Fitting an antibody to a charged, helical site on a DUF5615 protein

How can an antibody grip a surface that mixes arginines, glycines and aromatic rings? Charged groups need partners when they leave water, exposed backbone needs hydrogen bonds, and rings need close packing. A largely helical site on a DUF5615 domain-containing protein from Planctomycetota poses all three demands. The structures and binding effects described here are model predictions, and experiments might show something different.

Target sequence: MLDSPDLESLFVRLYLDRHIMTRLEVDLRGRGFDVLRTEEAGNDTAPDEEQLAFSTAANRAILTFNTRDFATLHEQWLAASRPHAGVIVSRQLSSREYGTLLHRMLRLLNHFSADDMANNLVHLEQFK

Starting antibody Fv: VH: QVQLQQPGAELVQPGTSVRLSCKASGYTFTDFLIHWVKQRPGQGLEWIGEIIPYDGYTNYNEKFKTKATLTVDKSSSTAYMQLSSLTSEDSAVYYCTRVGSGGIAFAYWGQGTLVTVSA VL: DIQMTQSPASLSASVGETVTITCRASGNVDKTVAWYQQKQGKSPQLLVYNANKLLDGVPSRFSGSESGTQYSLKINSLQPEDFGSYYCQHYDILPYTFGSGTKLELK

The predicted pose of the binder on its target:
């Protein structure tokens, strides 16, 4: 059936950084995507490396506006042959730009499998 | 298991309103949008709109923006669509539907409610 | 709004034949296309999502494909239970739209 646990590796599962608009979690979850916020995980005060470690252990790609810090972590982890479940970065978007954020996320989620996201850093701006 | 339960038929008078129900079970109601779809006899499918049960936020197909009003009752896990100012053009089967996990298209459908608008 | 132009409107075929139904999207829907089967008196049933992903439990004689903005559903070696109506749909950006349908009838 369509709500089978066998879908875990087919579809990207998300972990949303605390700066991401809470509306996005509600919209994406309602459209069938598996989404977890840092606050729901009890992890909202952890530093960025712990956030990436947590999302990786949970087999979730992290969505963040903190491009510089997560690009640095991605490069460091890659150089150390340390795998991660994916990093999605975007420039800071305002609430007026919410429709753009949602559309780009839907395009990403429909384009990439979980396997495609693994060990990759993806700039959300590439999805129009 | 996921189920969307709809009454089978409604016979209504022109110029009146009707409220169609869609009772959800087998999942957490507030976790998924409910979509509504119209099908006239011998014609295709038209997306009417969607509602987020968590907070009641709606998006409508512009064609139906003044015809349909979507609501939810979270305590009974039921979505509603009210159709107003009924005409013969509103005679159709109306489905509620939900996506599958992973953003899979409309995987779960109600059985549909046949609305017949008769003079 | 994205329009889904579906063809043919009707199609007669015999059991054992192979048929192809097509939809053209009026703009880029990024492979976010589904195919539904609807038997008379029943709700639509999802067959294919994301252009070419077959739902578990759908017979392997069904397949979806895409080329640019054109999307196709192919049914190899038709079975008696395959007759009915078929609809494509995009679910990329609102509003979602369906193709006009293809009625697949026994010749």
């Amino acid at each position: 059936m369509l709500d089978s646990p066998d879908l875990e590796s087919l579809f990207v599962r998300l972990y949303l950084d605390r700066h991401i608009m809470t509306r996005l979690e509600v919209d994406l979850r309602g459209r069938g995507f598996d989404v977890l916020r840092t606050e729901e995980a009890g992890n909202d005060t952890a530093p960025d490396e712990e956030q990436l470690a947590f999302s990786t252990a949970a087999n979730r790609a992290i969505l963040t506006f903190n491009t510089r810090d997560f690009a640095t972590l991605h490069e460091q982890w890659l150089a150390a042959s340390r795998p991660h479940a994916g990093v999605i970065v975007s420039r800071q978007l305002s609430s007026r730009e919410y429709g753009t954020l949602l559309h780009r996320m839907l395009r990403l989620l429909n384009h990439f499998s979980a396997d495609d996201m693994a060990n990759n850093l993806v700039h959300l701006e590439q999805f129009k | 298991q996921v189920q969307l339960q709809q009454p089978g038929a409604e016979l209504v008078q022109p110029g009146t309103s009707v409220r169609l129900s869609c009772k959800a079970s087998g999942y957490t109601f507030t976790d998924f949008l409910i979509h509504w779809v119209k099908q006239r006899p011998g014609q295709g499918l038209e997306w009417i709109g969607e509602i987020i049960p968590y907070d009641g936020y709606t998006n409508y197909n512009e064609k139906f923006k003044t015809k349909a009003t979507l609501t939810v009752d979270k305590s009974s896990s039921t979505a509603y669509m009210q159709l107003s100012s009924l005409t013969s053009e509103d005679s159709a089967v109306y489905y509620c539907t939900r996506v599958g996990s992973g953003g899979i298209a409309f995987a779960y459908w109600g059985q549909g409610t046949l609305v017949t608008v008769s003079a | 709004d994205i329009q889904m132009t579906q063809s043919p409107a009707s199609l007669s075929a015999s059991v054992g034949e192979t048929v192809t139904i097509t939809c053209r999207a009026s703009g880029n829907v990024d492979k976010t296309v589904a195919w539904y089967q609807q038997k008379q008196g029943k709700s639509p049933q999802l067959l294919v999502y994301n252009a070419n992903k077959l739902l578990d439990g759908v017979p392997s004689r069904f397949s979806g494909s895409e080329s640019g903005t054109q999307y196709s559903l192919k049914i190899n070696s038709l079975q008696p239970e395959d007759f009915g109506s078929y609809y494509c749909q995009h679910y990329d950006i609102l509003p979602y739209t369906f193709g006009s349908g293809t009625k697949l009838e026994l010749k």

H: and L: mark the antibody's heavy and light chains, and unprefixed residues belong to the target. Numbering runs sequentially along each chain rather than by an antibody scheme. Each mutant is made from, and compared with, the incumbent, the best design so far.

Problem: L:Asp92 forms a salt bridge with Arg107. What does L:D92L do?

Solution: Predicted affinity decreases, so the starting design stays. Leucine rests against Arg107, but the salt bridge disappears, as do the contacts of L:Asn28 and L:Asp30 with that arginine. Nonpolar contact probably cannot replace the charge pairing.

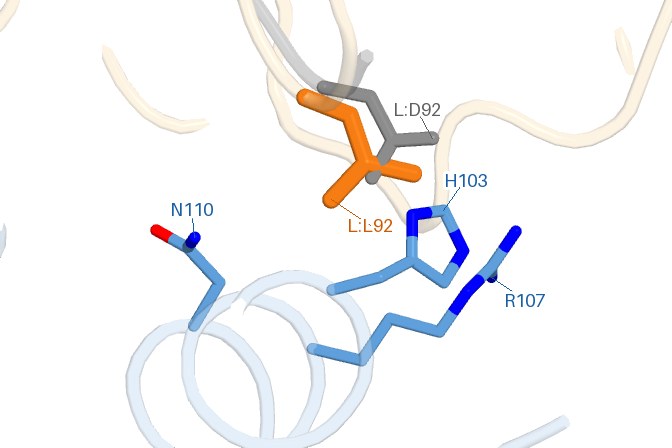
L:D92L near His103, Arg107 and Asn110, with the old side chain gray, the new one orange and target residues blue. The close-ups each come from a single predicted structure, whose polar contacts are dashed; the text counts only contacts that most of the models share.

Problem: H:Phe32 lies against Gly32, H:Leu33 touches Gly30 and shares a backbone hydrogen bond with it, and H:Tyr57 leans on Arg23. How does H:F32L + H:L33E + H:Y57V fare?

Solution: It ranks far worse and is discarded. The model cannot place this antibody reliably, so no contacts reveal which mutation is responsible.

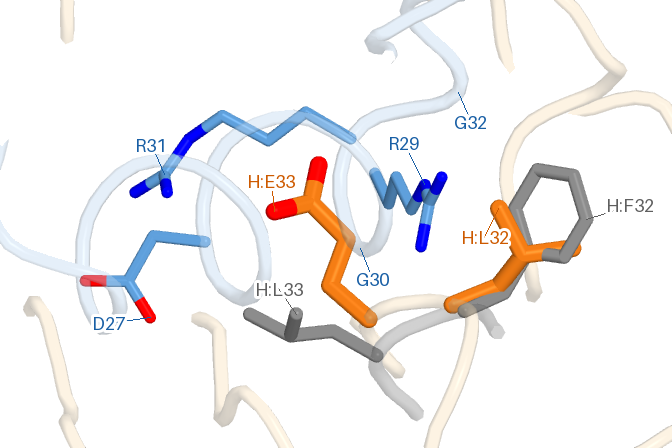
H:L33E + H:F32L near Asp27, Gly30 and Arg31.

Problem: H:Phe32 touches Gly32, H:Arg98 pairs with Asp3, and the framework residue L:Tyr49 grazes Phe11. What follows from H:F32I + H:R98I + L:Y49V?

Solution: The combination is predicted to be severely damaging, and the incumbent stands. Its binding geometry is uncertain. Removing two rings and a salt bridge may all contribute.

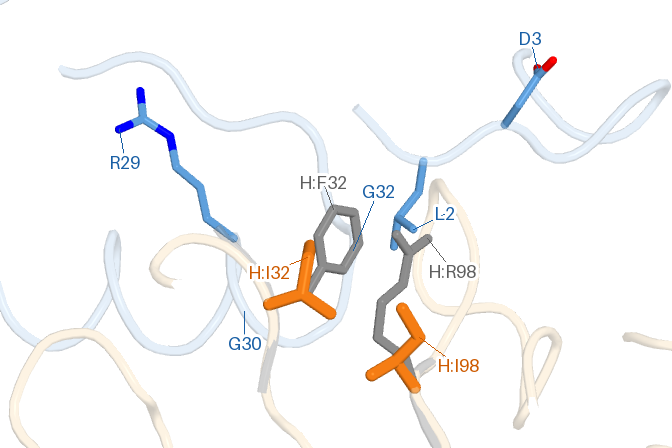
H:F32I + H:R98I near Leu2, Asp3 and Gly32.

Problem: H:Ala107 has no consistent contact with the target. Does H:A107Y matter?

Solution: It is predicted to be neutral and is not kept. Tyrosine reaches Leu2, but that contact apparently adds little.

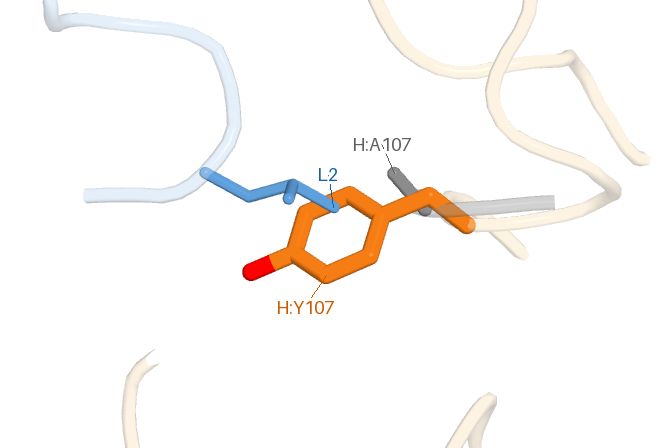
H:A107Y beside Leu2.

Problem: H:Asp31 shares a backbone hydrogen bond with Gly30, while H:Phe32 meets Gly32. What is the effect of H:D31Y + H:F32L?

Solution: Predicted affinity increases, making this mutant the incumbent. H:Tyr31 keeps the backbone bond and lies against Arg29, and H:Leu32 settles on Gly30, although L:Tyr96 loses its hydrogen bond to Arg31. A ring alongside arginine is a plausible source of gain, but this pair does not separate the two effects.

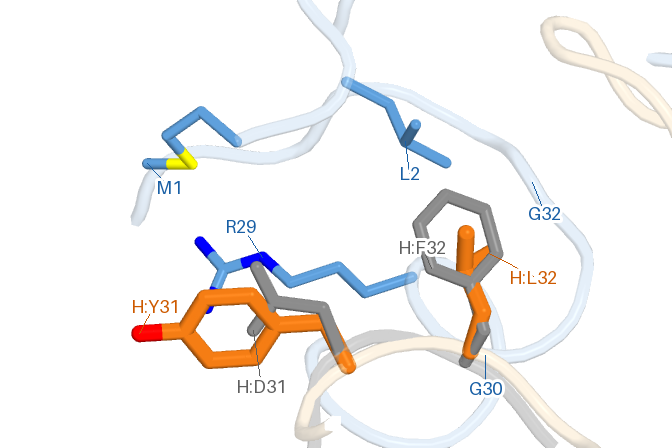
H:D31Y + H:F32L near Arg29, Gly30 and Gly32.

Problem: In this incumbent, H:Arg98 rests against Leu2. How does H:R98L compare?

Solution: It ranks worse, so arginine stays. Leucine finds no lasting contact, and the return of the bond from L:Tyr96 to Arg31 does not compensate. The shorter side chain may lack the necessary reach.

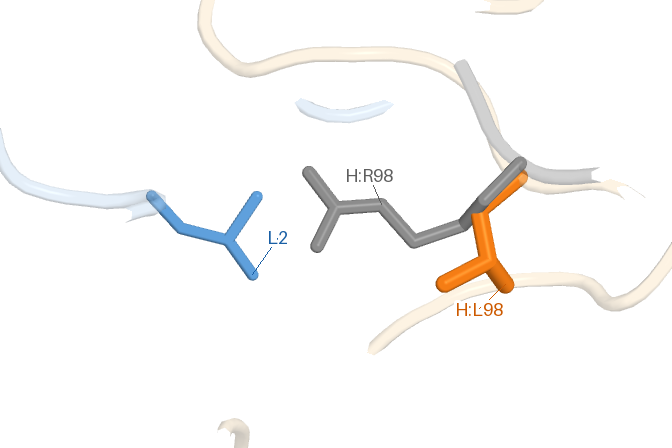
H:R98L with Leu2.

Problem: What if H:R98I puts a beta-branched side chain in place of the same arginine beside Leu2?

Solution: This is predicted to diminish binding and is dropped. Isoleucine also misses the target. H:Val2 and H:Tyr108 take up contact with Leu2, while H:Asp55 loses its salt bridge to Arg23. Merely covering Leu2 seems insufficient to replace the arginine.

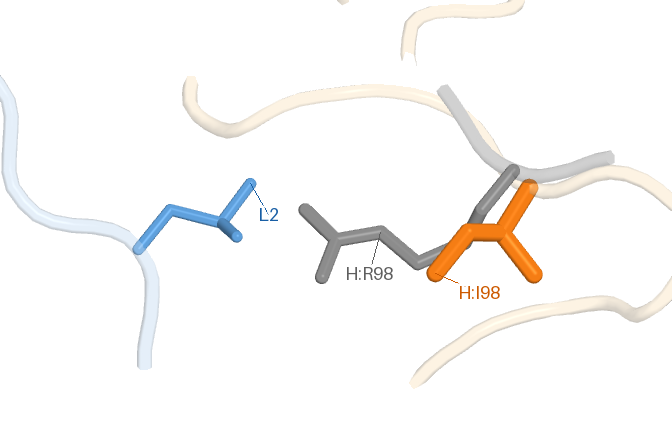
H:R98I with Leu2.

Problem: H:Asp55 pairs with Arg23, H:Arg98 touches Leu2, and L:Asp92 pairs with Arg107. Where does H:D55Y + H:R98Y + L:D92L rank?

Solution: It ranks far worse, leaving the incumbent in place. No dependable binding arrangement emerges. Removing two acidic partners of target arginines is a likely cause, though the individual costs are unknown.

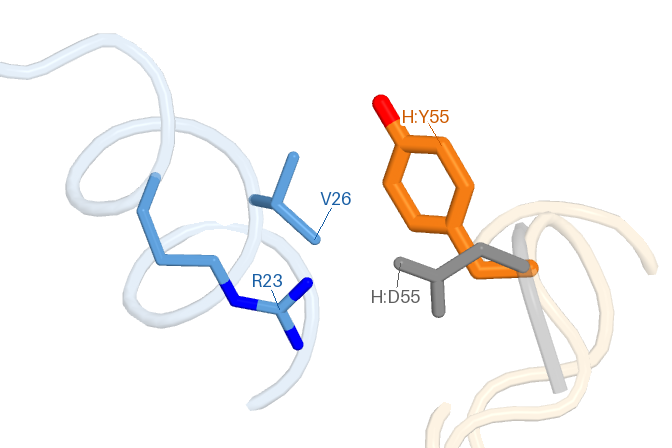
H:D55Y near Arg23 and Val26, with the mutant overlaid on the earlier design's pose.

Problem: H:Gly100 only brushes Arg31 and Gly32. What happens with H:G100Y?

Solution: The mutation is predicted to be deleterious, and glycine remains. Tyrosine meets Asp3 and Leu7, and its loop neighbours gain contacts near the target's N-terminus, but H:Tyr31 leaves Arg29. The added contacts may come at the expense of fit elsewhere.

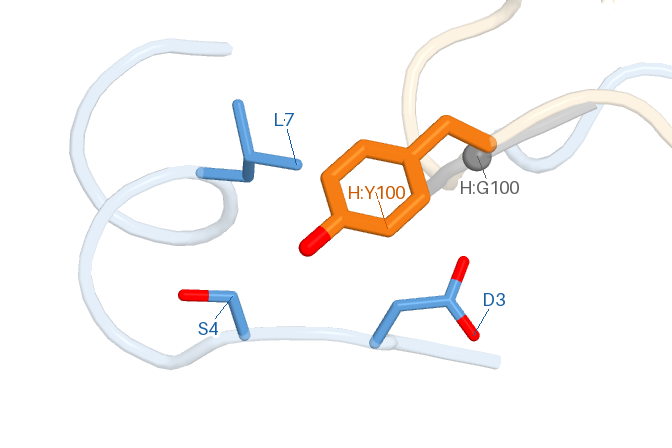
H:G100Y near Asp3, Ser4 and Leu7.

Problem: H:Ser101 skims Leu2, Phe11 and Gly32, and H:Gly103 skims Arg31, Gly32, Phe33 and Asn110. L:Asp30 has a salt bridge to Arg107 and a hydrogen bond to His111. What does H:S101A + H:G103R + L:D30N do?

Solution: It is predicted to boost binding and becomes the incumbent. The antibody shifts, and H:Arg103 lies against Phe11 and Phe33, hydrogen bonding to Asn110, to the Leu109 backbone and, through its own backbone, to Gly32. L:Asn30 bonds to the Asn110 backbone and touches His111, while H:Ala101 has no regular partner. H:Tyr31 gives up its contacts, and H:Gly102 its bond to Gly32. Arginine's long stem and polar tip plausibly suit this mixed patch, but the gain belongs to the three mutations together.

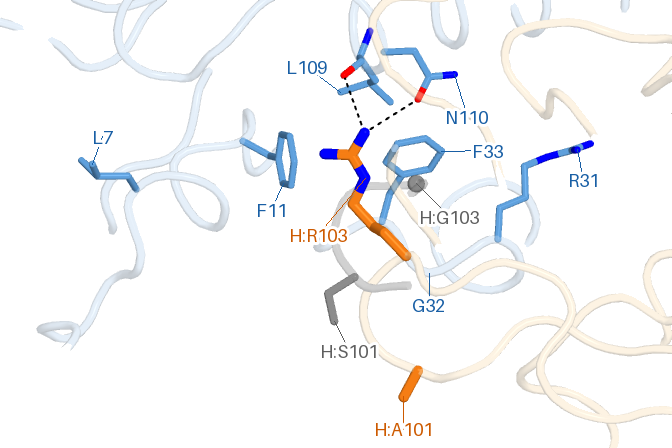
H:G103R + H:S101A near Phe11, Gly32, Phe33, Leu109 and Asn110.

Problem: H:Arg103 now touches both phenylalanines and bonds to Gly32, Leu109 and Asn110. How does the long but uncharged replacement H:R103M fare?

Solution: Predicted affinity decreases sharply, so arginine is retained. The antibody moves, methionine makes no steady contact, and H:Leu33 and H:Ile52 lose contacts around Asp27. This suggests that arginine's hydrogen-bonding tip helps anchor the whole arrangement.

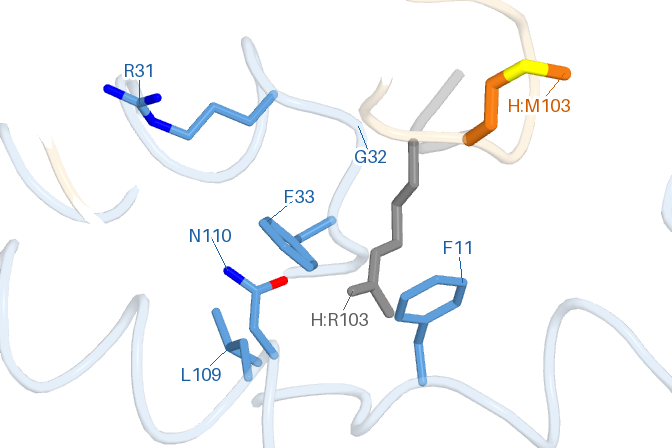
H:R103M near Phe11, Phe33, Leu109 and Asn110.

Problem: H:Val99 sits against Arg31, and H:Arg103 spans the patch from Phe11 to Asn110. What about H:V99H + H:R103K?

Solution: This mutant ranks far worse and is set aside. In a shifted complex, histidine loses hold of Arg31, and lysine keeps only the Phe11 contact. Positive charge alone seems unable to reproduce arginine's bonds, although histidine may share the blame.

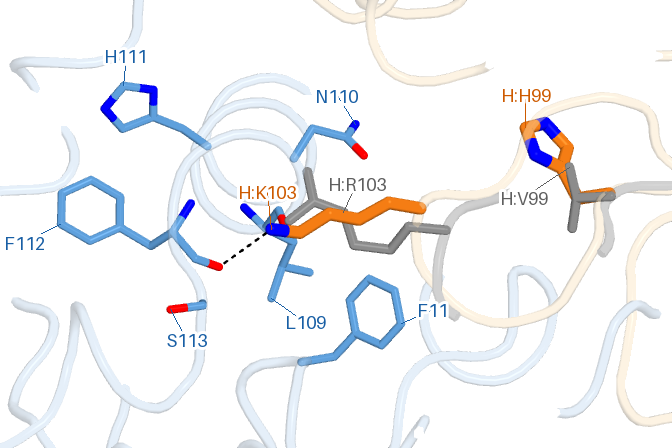
H:V99H + H:R103K near Phe11, Leu109 and Asn110, with the old antibody overlaid on the new pose.

Problem: H:Leu32 rests on Gly30. What does the reversion H:L32F bring?

Solution: It is predicted to be beneficial and gives a new incumbent. Phenylalanine also covers Gly30, and H:Tyr54 gains contact with Thr22, while hydrogen bonds from H:Arg103 to Leu109 and from L:Asp92 to Asn110 are lost. A flat ring may fit better over glycine, but the contacts do not clearly explain the gain.

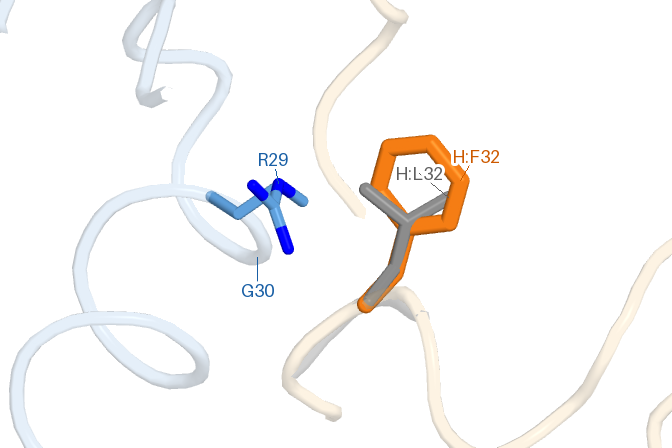
H:L32F near Arg29 and Gly30.

Problem: H:Tyr57 lies against Arg23 and Tyr98, while L:Asn30 bonds to the Asn110 backbone and touches His111. How does H:Y57I + L:N30D compare?

Solution: The pair is predicted to diminish binding greatly and is rejected. The model gives no trustworthy placement. Losing the ring may matter, or aspartate may no longer suit the shifted interface.

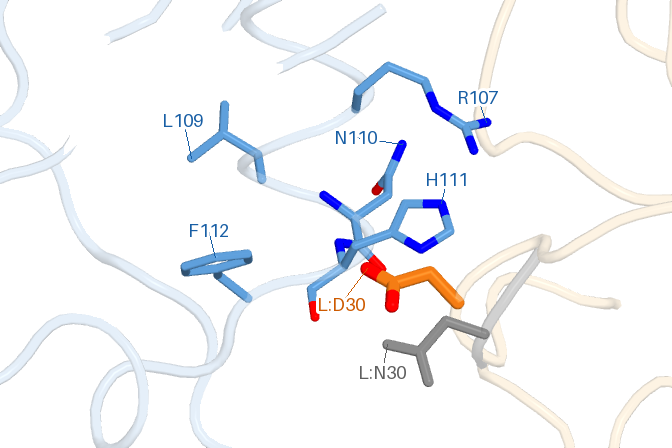
L:N30D near Arg107, Asn110 and His111, with the mutant overlaid on the earlier design's pose.

The best design overall carries H:D31Y + H:S101A + H:G103R + L:D30N, with the original H:Phe32 restored. It ranks far better than the start, and its interface is modelled with confidence.

Final antibody Fv: VH: QVQLQQPGAELVQPGTSVRLSCKASGYTFTYFLIHWVKQRPGQGLEWIGEIIPYDGYTNYNEKFKTKATLTVDKSSSTAYMQLSSLTSEDSAVYYCTRVGAGRIAFAYWGQGTLVTVSA VL: DIQMTQSPASLSASVGETVTITCRASGNVNKTVAWYQQKQGKSPQLLVYNANKLLDGVPSRFSGSESGTQYSLKINSLQPEDFGSYYCQHYDILPYTFGSGTKLELK

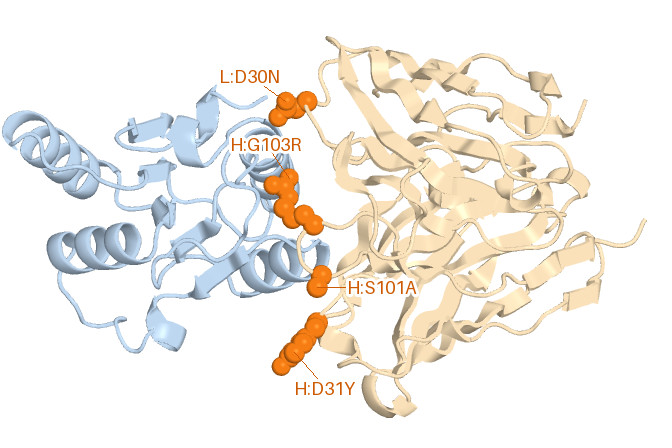
The whole final complex, with the target pale blue, the antibody pale orange and side chains that differ from the start as orange spheres.

What does this target want? The predictions favor arginine at H:103, where it can lie across Phe11 and Phe33 while bonding to Gly32 and Asn110. They also favor acids facing the target's arginines. L:Asp92 with Arg107 has direct support from a single mutation, H:Asp55 with Arg23 is tested only in combination, and H:Glu50 with Arg31 is untested.

Over Gly30, the preferred design places phenylalanine rather than leucine at H:32, beside the backbone bond of H:Leu33. Nonpolar and aromatic side chains at H:52, H:54, H:57 and H:99 line the same helix, while L:Asn30 offers a neutral polar partner near Asn110 and His111.

The predictions argue against trading H:Arg98, H:Arg103 or L:Asp92 for hydrophobic side chains, against a bulky tyrosine at H:100, and, less directly, against removing the ring of H:Tyr57. Extra contact with the target's N-terminus brings no predicted reward in these mutants.